Substitutions in a minibinder against a BACK domain-containing protein

The target was a BACK domain-containing protein from Ciona savignyi.

Target sequence: MLQIKYVKDYCVGFLKDTLEVGNCLIVRAFAQMYNISELVTHCDNFFLDNFELVLNGPDFKELNPDETEALIRMAKTSDSSSEEMIFRSIMNWVKHDLENRQQFFKRFFQLIDIKKLPTSFLKVIKKTEWTWM

Starting minibinder sequence: MSISEKIEKYLEELEKAIENGDIEKIKELMKYYDYWLFKLVEIVKKTRKKRYIKILQGLLAALEKAAEILSS

The two are predicted to dock like this:
């Protein structure tokens, strides 16, 4: 008889060792699907050490709004996070499917500390992105 | 046919059997599920590629469905 618990436990062991920037989010989704909190925690720690590379990757753009918010909030807990990088990540996520995602920009913008953004950066964004913001 | 192609073929056959409700085929395929699962795990560990992790997710989902069908 197949015992799903045994298979899940076996997978936890080797998936921890296989984590890379390019597979982090898929392994995390796997862990969430099977309620493997230890593996989710491990993926989150890996994400905190590598969040700029993960947020700039293609898999980030495929996340739903709740998953995206969770990762943005997690990235902001890092002492090494850049508010400009986080804002760019939000814009990139929204623009990946602007028709369906534009409504979430206001929600995610509330996560941004506007005082940490350079004035020159804000001027460029206002000129290039104002039509959809 | 490479080992990875054989694994994908096994998964396709299992998914078809599940979709068709073919209980006898499911029973046949489930006799050796651990062989294919273990081979796929070896590929994931060696390559670390998300393609094979996605196949692993699909295989585990199919195995769970098959086990549920066979236990009812």
């Amino acid at each position: 008889m197949l015992q799903i618990k045994y298979v899940k436990d076996y997978c936890v062991g080797f998936l921890k060792d296989t984590l890379e920037v390019g597979n982090c989010l898929i392994v995390r989704a796997f862990a969430q699907m099977y309620n493997i909190s230890e593996l989710v925690t491990h993926c989150d720690n890996f994400f905190l050490d590598n969040f700029e590379l993960v947020l700039n990757g293609p898999d980030f753009k495929e996340l739903n709004p709740d998953e995206t918010e969770a990762l943005i909030r997690m990235a902001k807990t890092s002492d090494s996070s850049s508010e400009e990088m986080i804002f760019r990540s939000i814009m990139n996520w929204v623009k990946h499917d602007l028709e369906n995602r534009q409504q979430f920009f206001k929600r995610f913008f509330q996560l941004i500390d506007i005082k940490k953004l350079p004035t020159s950066f804000l001027k460029v964004i206002k000129k290039t992105e104002w039509t959809w913001m | 046919m490479s080992i990875s192609e054989k694994i994908e073929k096994y998964l396709e056959e299992l998914e078809k059997a599940i979709e068709n409700g073919d209980i006898e085929k499911i029973k046949e395929l489930m006799k050796y599920y651990d062989y294919w699962l273990f081979k796929l795990v070896e590929i994931v560990k060696k390559t670390r590629k998300k393609r094979y992790i996605k196949i692993l997710q699909g295989l585990l989902a199919a195995l769970e469905k098959a086990a549920e069908i066979l236990s009812s």

All the structures and binding effects that follow came from computation, and none was measured.

In the variant with K45→F and L63→I, predicted recognition of the target was poorer than in the parent, meaning the best design so far, here the starting one. K45, on the binder's second helix, had rested against target F14, and L63, on its third, against target L2. The variant could not be placed reliably on the target, so neither substitution could be singled out, and both were dropped.

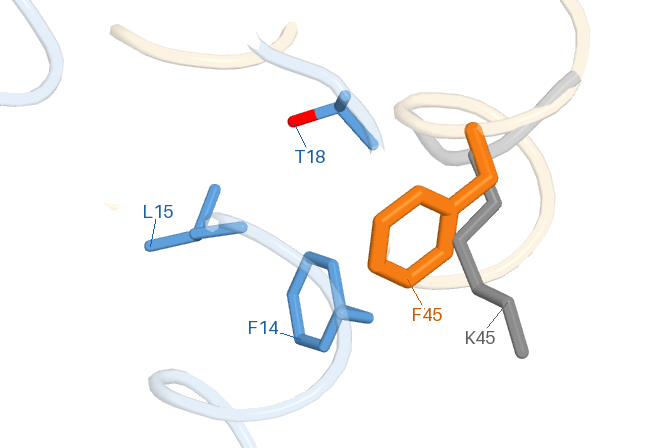
K45→F laid onto the parent's pose near target F14, L15 and T18, with the old side chain gray, the new one orange and target residues blue. These views use one predicted model apiece and draw its polar contacts as dashes; the discussion ignores those that don't recur across predictions.

When K45→Y and A67→D were modeled, the complex was destabilized. Again a ring replaced the lysine beside target F14, while a charge replaced the third-helix alanine that had touched target L2. An aspartate may have been costly next to a leucine, but the new arrangement was too uncertain to tell.

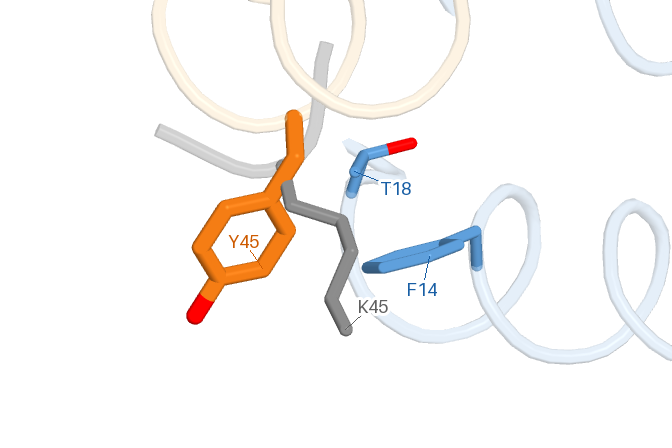
K45→Y, with target F14 and T18.

For the binder carrying Y33→F, predicted association was favored over the parent. The tyrosine, on the second helix, had leaned on target L2, yet the phenylalanine had no steady partner. Elsewhere, binder L56 gained target C11, binder L63 gained target I4 and V7, and binder A67 lost target L2. Removing the hydroxyl may therefore have helped indirectly, by letting the third helix settle against nonpolar side chains. This variant became the parent.

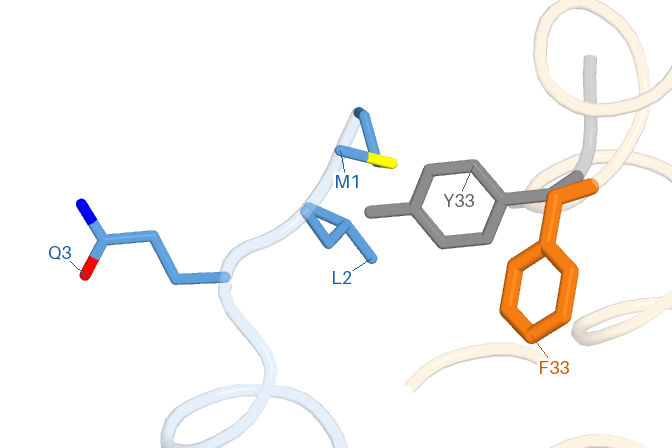
Y33→F, with target M1, L2 and Q3.

Next came E15→Q, and this binder was predicted to bind about as strongly as the parent. Neither side chain at this first-helix position made lasting contact with the target, which probably explains why removing the charge mattered little. Binder K50 slipped off target I26, and the substitution was not kept.

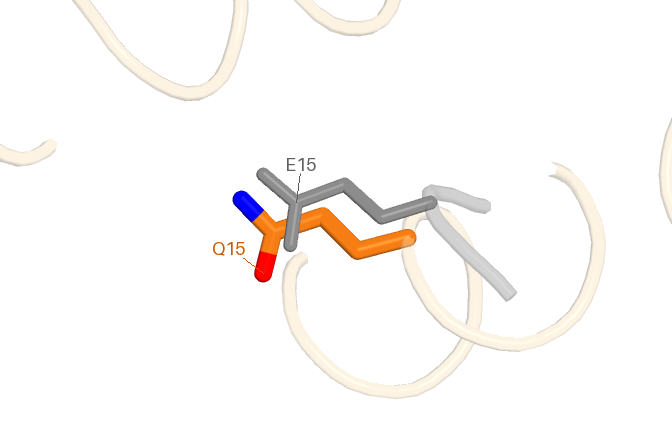
E15→Q, with no target residue near enough to be drawn.

With K45→E and R48→I, the modeled interaction was strongly disfavored. Binder K45 had lain against target F14. R48, in a binder loop, had formed a salt bridge with target E20, hydrogen bonds involving target D17 and N23, and a contact with target T18. Isoleucine cannot supply an arginine's polar side-chain bonds, a plausible cost, but no dependable structure emerged and the charge reversal at 45 could also have contributed.

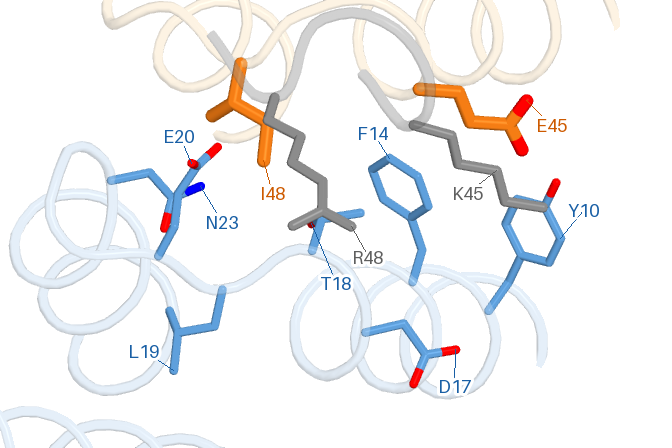
R48→I and K45→E, with target residues including F14, D17, T18, E20 and N23.

In the variant with K45→N and L63→K, predicted recognition was far poorer than in the parent. Binder L63 had nestled against target I4 and V7, a greasy patch ill suited to a charge, and asparagine lacks the long carbon stem that binder K45 could lay along target F14. Both explanations were inferences from the parent, since the variant's position was unresolved.

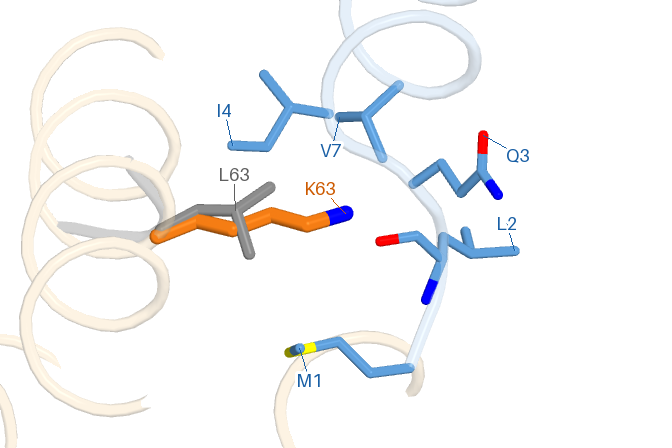
L63→K laid onto the parent's pose, with target residues including L2, I4 and V7.

When K54→E was modeled, the complex was essentially unaffected. Lysine and glutamate both lay against target I26 from the third helix, and binder Q57 picked up I26 as well. The contact apparently relied on the carbon stem that both side chains have, whatever the charge at the tip. The parent kept K54.

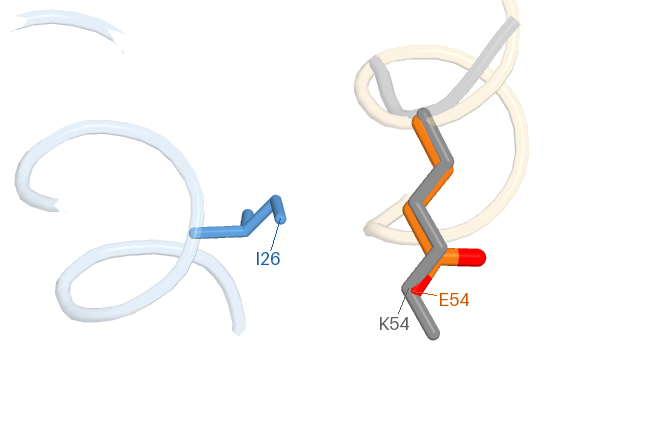
K54→E, with target I26.

For the binder carrying F38→L and E64→N, predicted association was disfavored relative to the parent. On the second helix, F38 had met the ring of target Y10. On the third, E64 had touched target I4 and Y34 and formed a salt bridge with target K8. Losing either the ring or the charge could have hurt, but the new contacts could not be established.

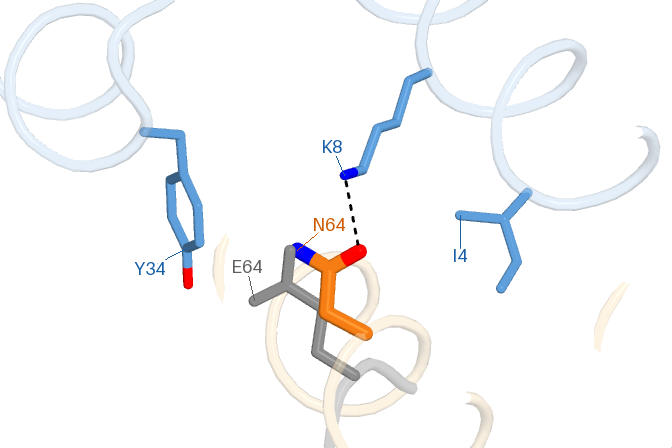
E64→N, with target I4, K8 and Y34.

K45→N was then paired with E64→D, and this binder was predicted to bind far more weakly than the parent. Aspartate kept the negative charge but shortened the reach toward target K8, while asparagine shortened the side chain beside target F14. Length may have mattered at either site, although there was no trustworthy model of the complex to check.

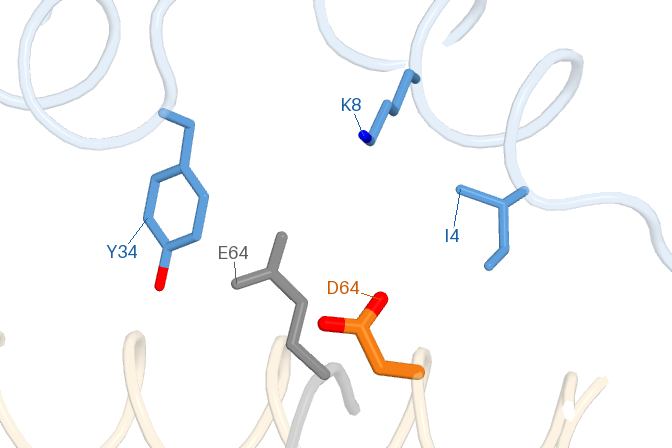
E64→D, with target I4, K8 and Y34.

With F38→Q and I53→L, the computed interaction was disfavored. A polar amide replaced the binder's ring beside target Y10. Binder I53, early in the third helix, had fitted among target L15, N23 and I26, and leucine, though just as greasy, branches differently. With the variant's placement in doubt, the loss could not be assigned to either change.

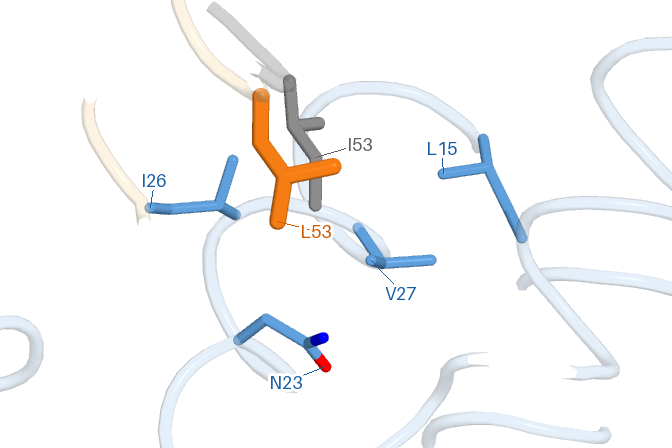
I53→L, with target L15, N23, I26 and V27.

In the variant with I53→Q and K54→I, predicted recognition was much poorer than in the parent. Glutamine brought polarity to the site facing target L15 and I26, and a branched isoleucine replaced the flexible lysine beside target I26. Binder position 54 had tolerated glutamate, which cast some suspicion on 53, but isoleucine posed a different test and no convincing complex was obtained.

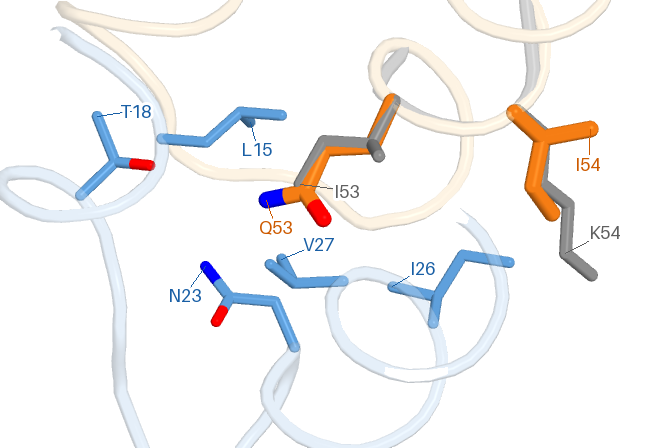
I53→Q and K54→I laid onto the parent's pose, with target L15, T18, N23, I26 and V27.

When L60→Y and A61→G were modeled, the complex was greatly stabilized. In the middle of the third helix, L60 had contacted target V7, F30 and Y34. Tyrosine kept F30 and Y34 and exchanged V7 for target K8, C11 and I36, so its larger ring seemed to fill this mostly nonpolar site better. Binder A61 had made a backbone hydrogen bond to target Y34, which glycine only grazed.

Further away, binder F33 gained target V7, binder L37 moved from target V7 to C11, and binder R48 let go of target D17 and T18. The two substitutions shared the credit, and both passed into the new parent.

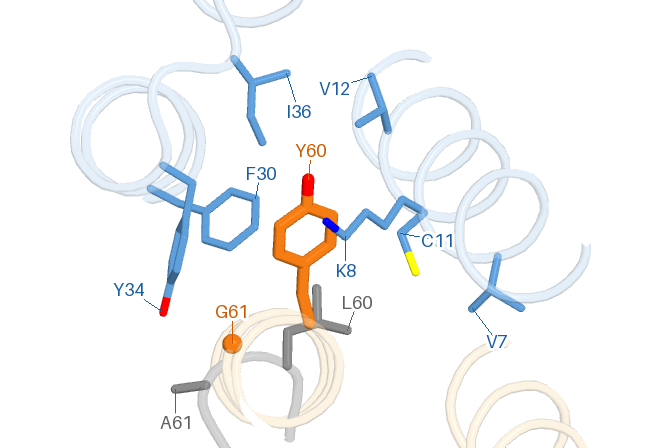
L60→Y and A61→G, with target residues including K8, C11, F30, Y34 and I36.

For the binder carrying D34→S and L63→A, predicted association was disfavored relative to that parent. Binder D34, on the second helix, had only brushed target V7, and serine made similarly faint contact with target L2 and V7. The clearer change was at binder 63, where leucine had covered target I4 and V7 and alanine scarcely reached I4. That lost nonpolar packing was the likelier cause.

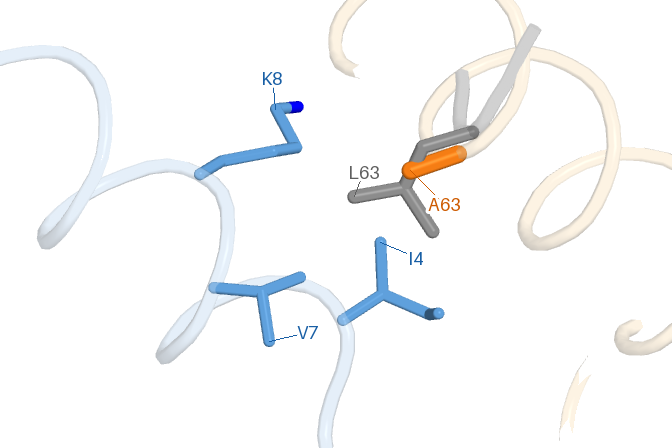
L63→A, with target I4, V7 and K8.

D34→E was evaluated with Q57→M, and this binder was predicted to bind more strongly than the parent. One carbon longer than aspartate, the glutamate settled against target L2 and V7. On the third helix, methionine gave up glutamine's hydrogen bond to the backbone of target I26 but lay across target I26, V27 and F30. Binder L56 also regained target C11, while binder I53 lost target I26. Better nonpolar packing at either substituted site could explain the gain, and both substitutions were carried forward.

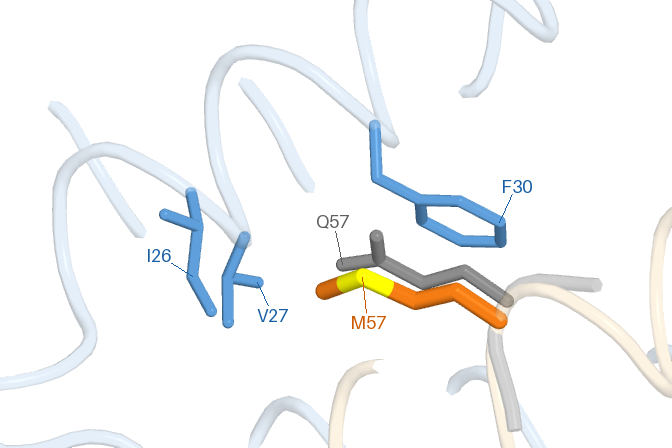
Q57→M, with target I26, V27 and F30.

With E34→H and Y60→L, the modeled interaction was heavily disfavored. The histidine held target L2 but lost V7. The leucine still reached target K8, C11 and F30, but no longer Y34 or I36. Since binder G61 was still present, this supported the idea that the tyrosine was valuable, although the histidine may have shared the blame.

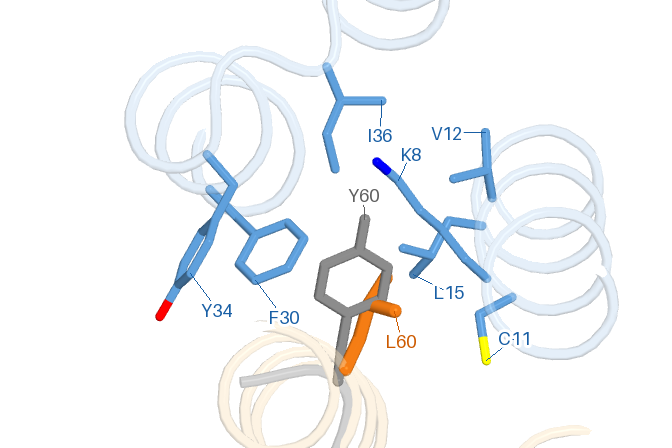
Y60→L, with target residues including K8, C11, F30, Y34 and I36.

In the G61→V variant, predicted recognition was about equal to the parent's. Valine made fuller contact with target Y34, but binder Y60 lost that same residue, and binder M57 exchanged target V27 for L15. The gains and losses may have canceled. Glycine seemed dispensable, though it stayed in the parent.

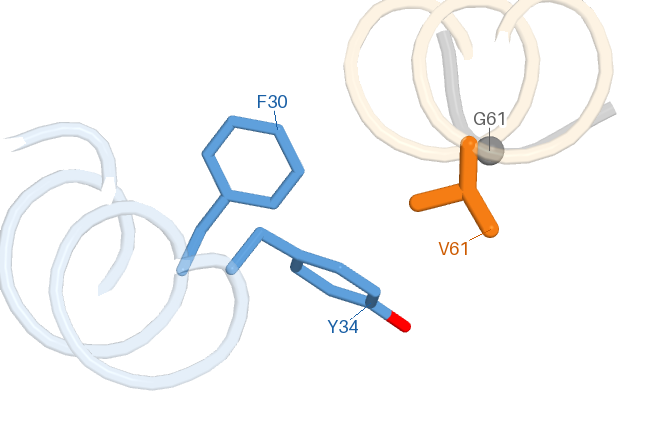
G61→V, with target F30 and Y34.

When L37→V was modeled, the stability of the complex hardly changed. This second-helix position switched from target C11 to Y10, and binder L56 and Y60 lost C11 too. The contacts did not explain why this cost so little. Leucine was retained.

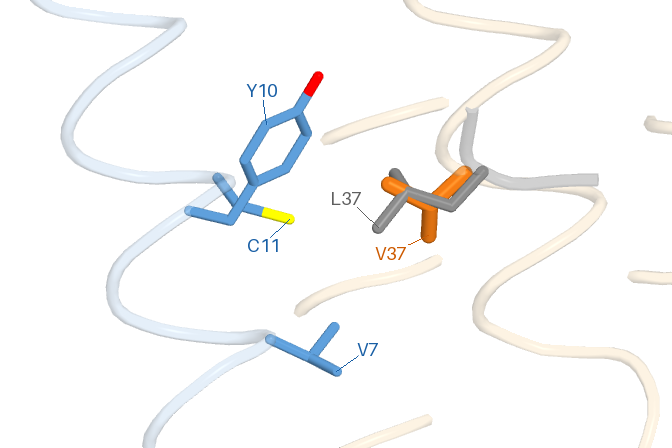
L37→V, with target V7, Y10 and C11.

For the binder carrying F33→Y and L56→F, predicted association was on par with the parent. Either ring at binder 33 met target V7, and phenylalanine at 56 touched target C11, F14 and L15 just as leucine had. The earlier preference for F33 may have depended on its surroundings, or the two substitutions may have offset each other. Neither was adopted.

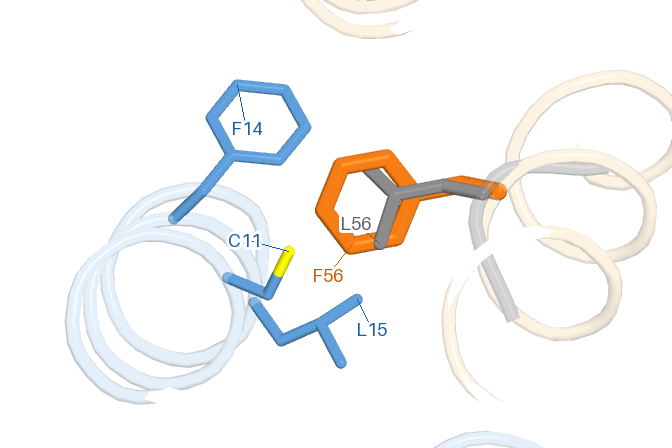
L56→F, with target C11, F14 and L15.

The best design overall thus carried Y33→F, D34→E, Q57→M, L60→Y and A61→G, and it was predicted to bind far better than the starting minibinder.

Final sequence: MSISEKIEKYLEELEKAIENGDIEKIKELMKYFEYWLFKLVEIVKKTRKKRYIKILMGLYGALEKAAEILSS

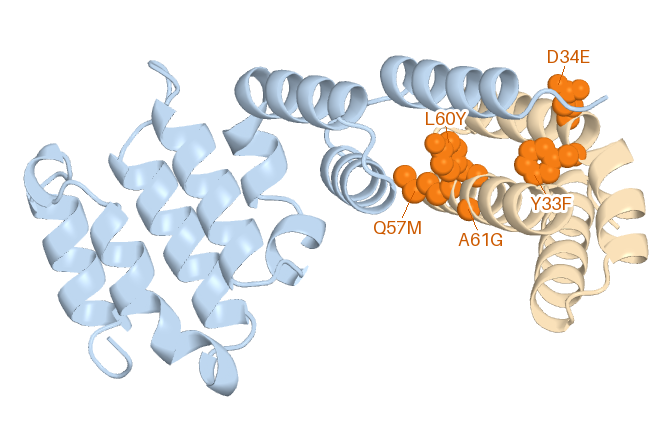
The whole final complex, with the target pale blue, the binder pale orange and the side chains that differ from the start as orange spheres.

So what did this target want from a binder? The predictions favored broad nonpolar packing from the second and third helices. On the third, that meant tyrosine at 60 among target K8, C11, F30, Y34 and I36, methionine at 57 across target I26, V27 and F30, and leucine at 63 against target I4 and V7. On the second, it meant phenylalanine at 33 beside target V7 and the reach of glutamate at 34 to target L2 and V7. Around these, the favored design kept F38 on target Y10, K45 on target F14, I53 by target N23, and salt bridges from R48, K50 and E64 to target E20, D59 and K8, respectively.

The predictions tolerated the single substitutions at binder positions 15, 37, 54 and 61. They went against variants that returned Y60 to leucine or replaced F38, K45, R48, I53, L63, E64 or A67, even when the change was as mild as L63→I or E64→D. Each of those losses involved paired substitutions, so they marked combinations to avoid without proving any one residue essential.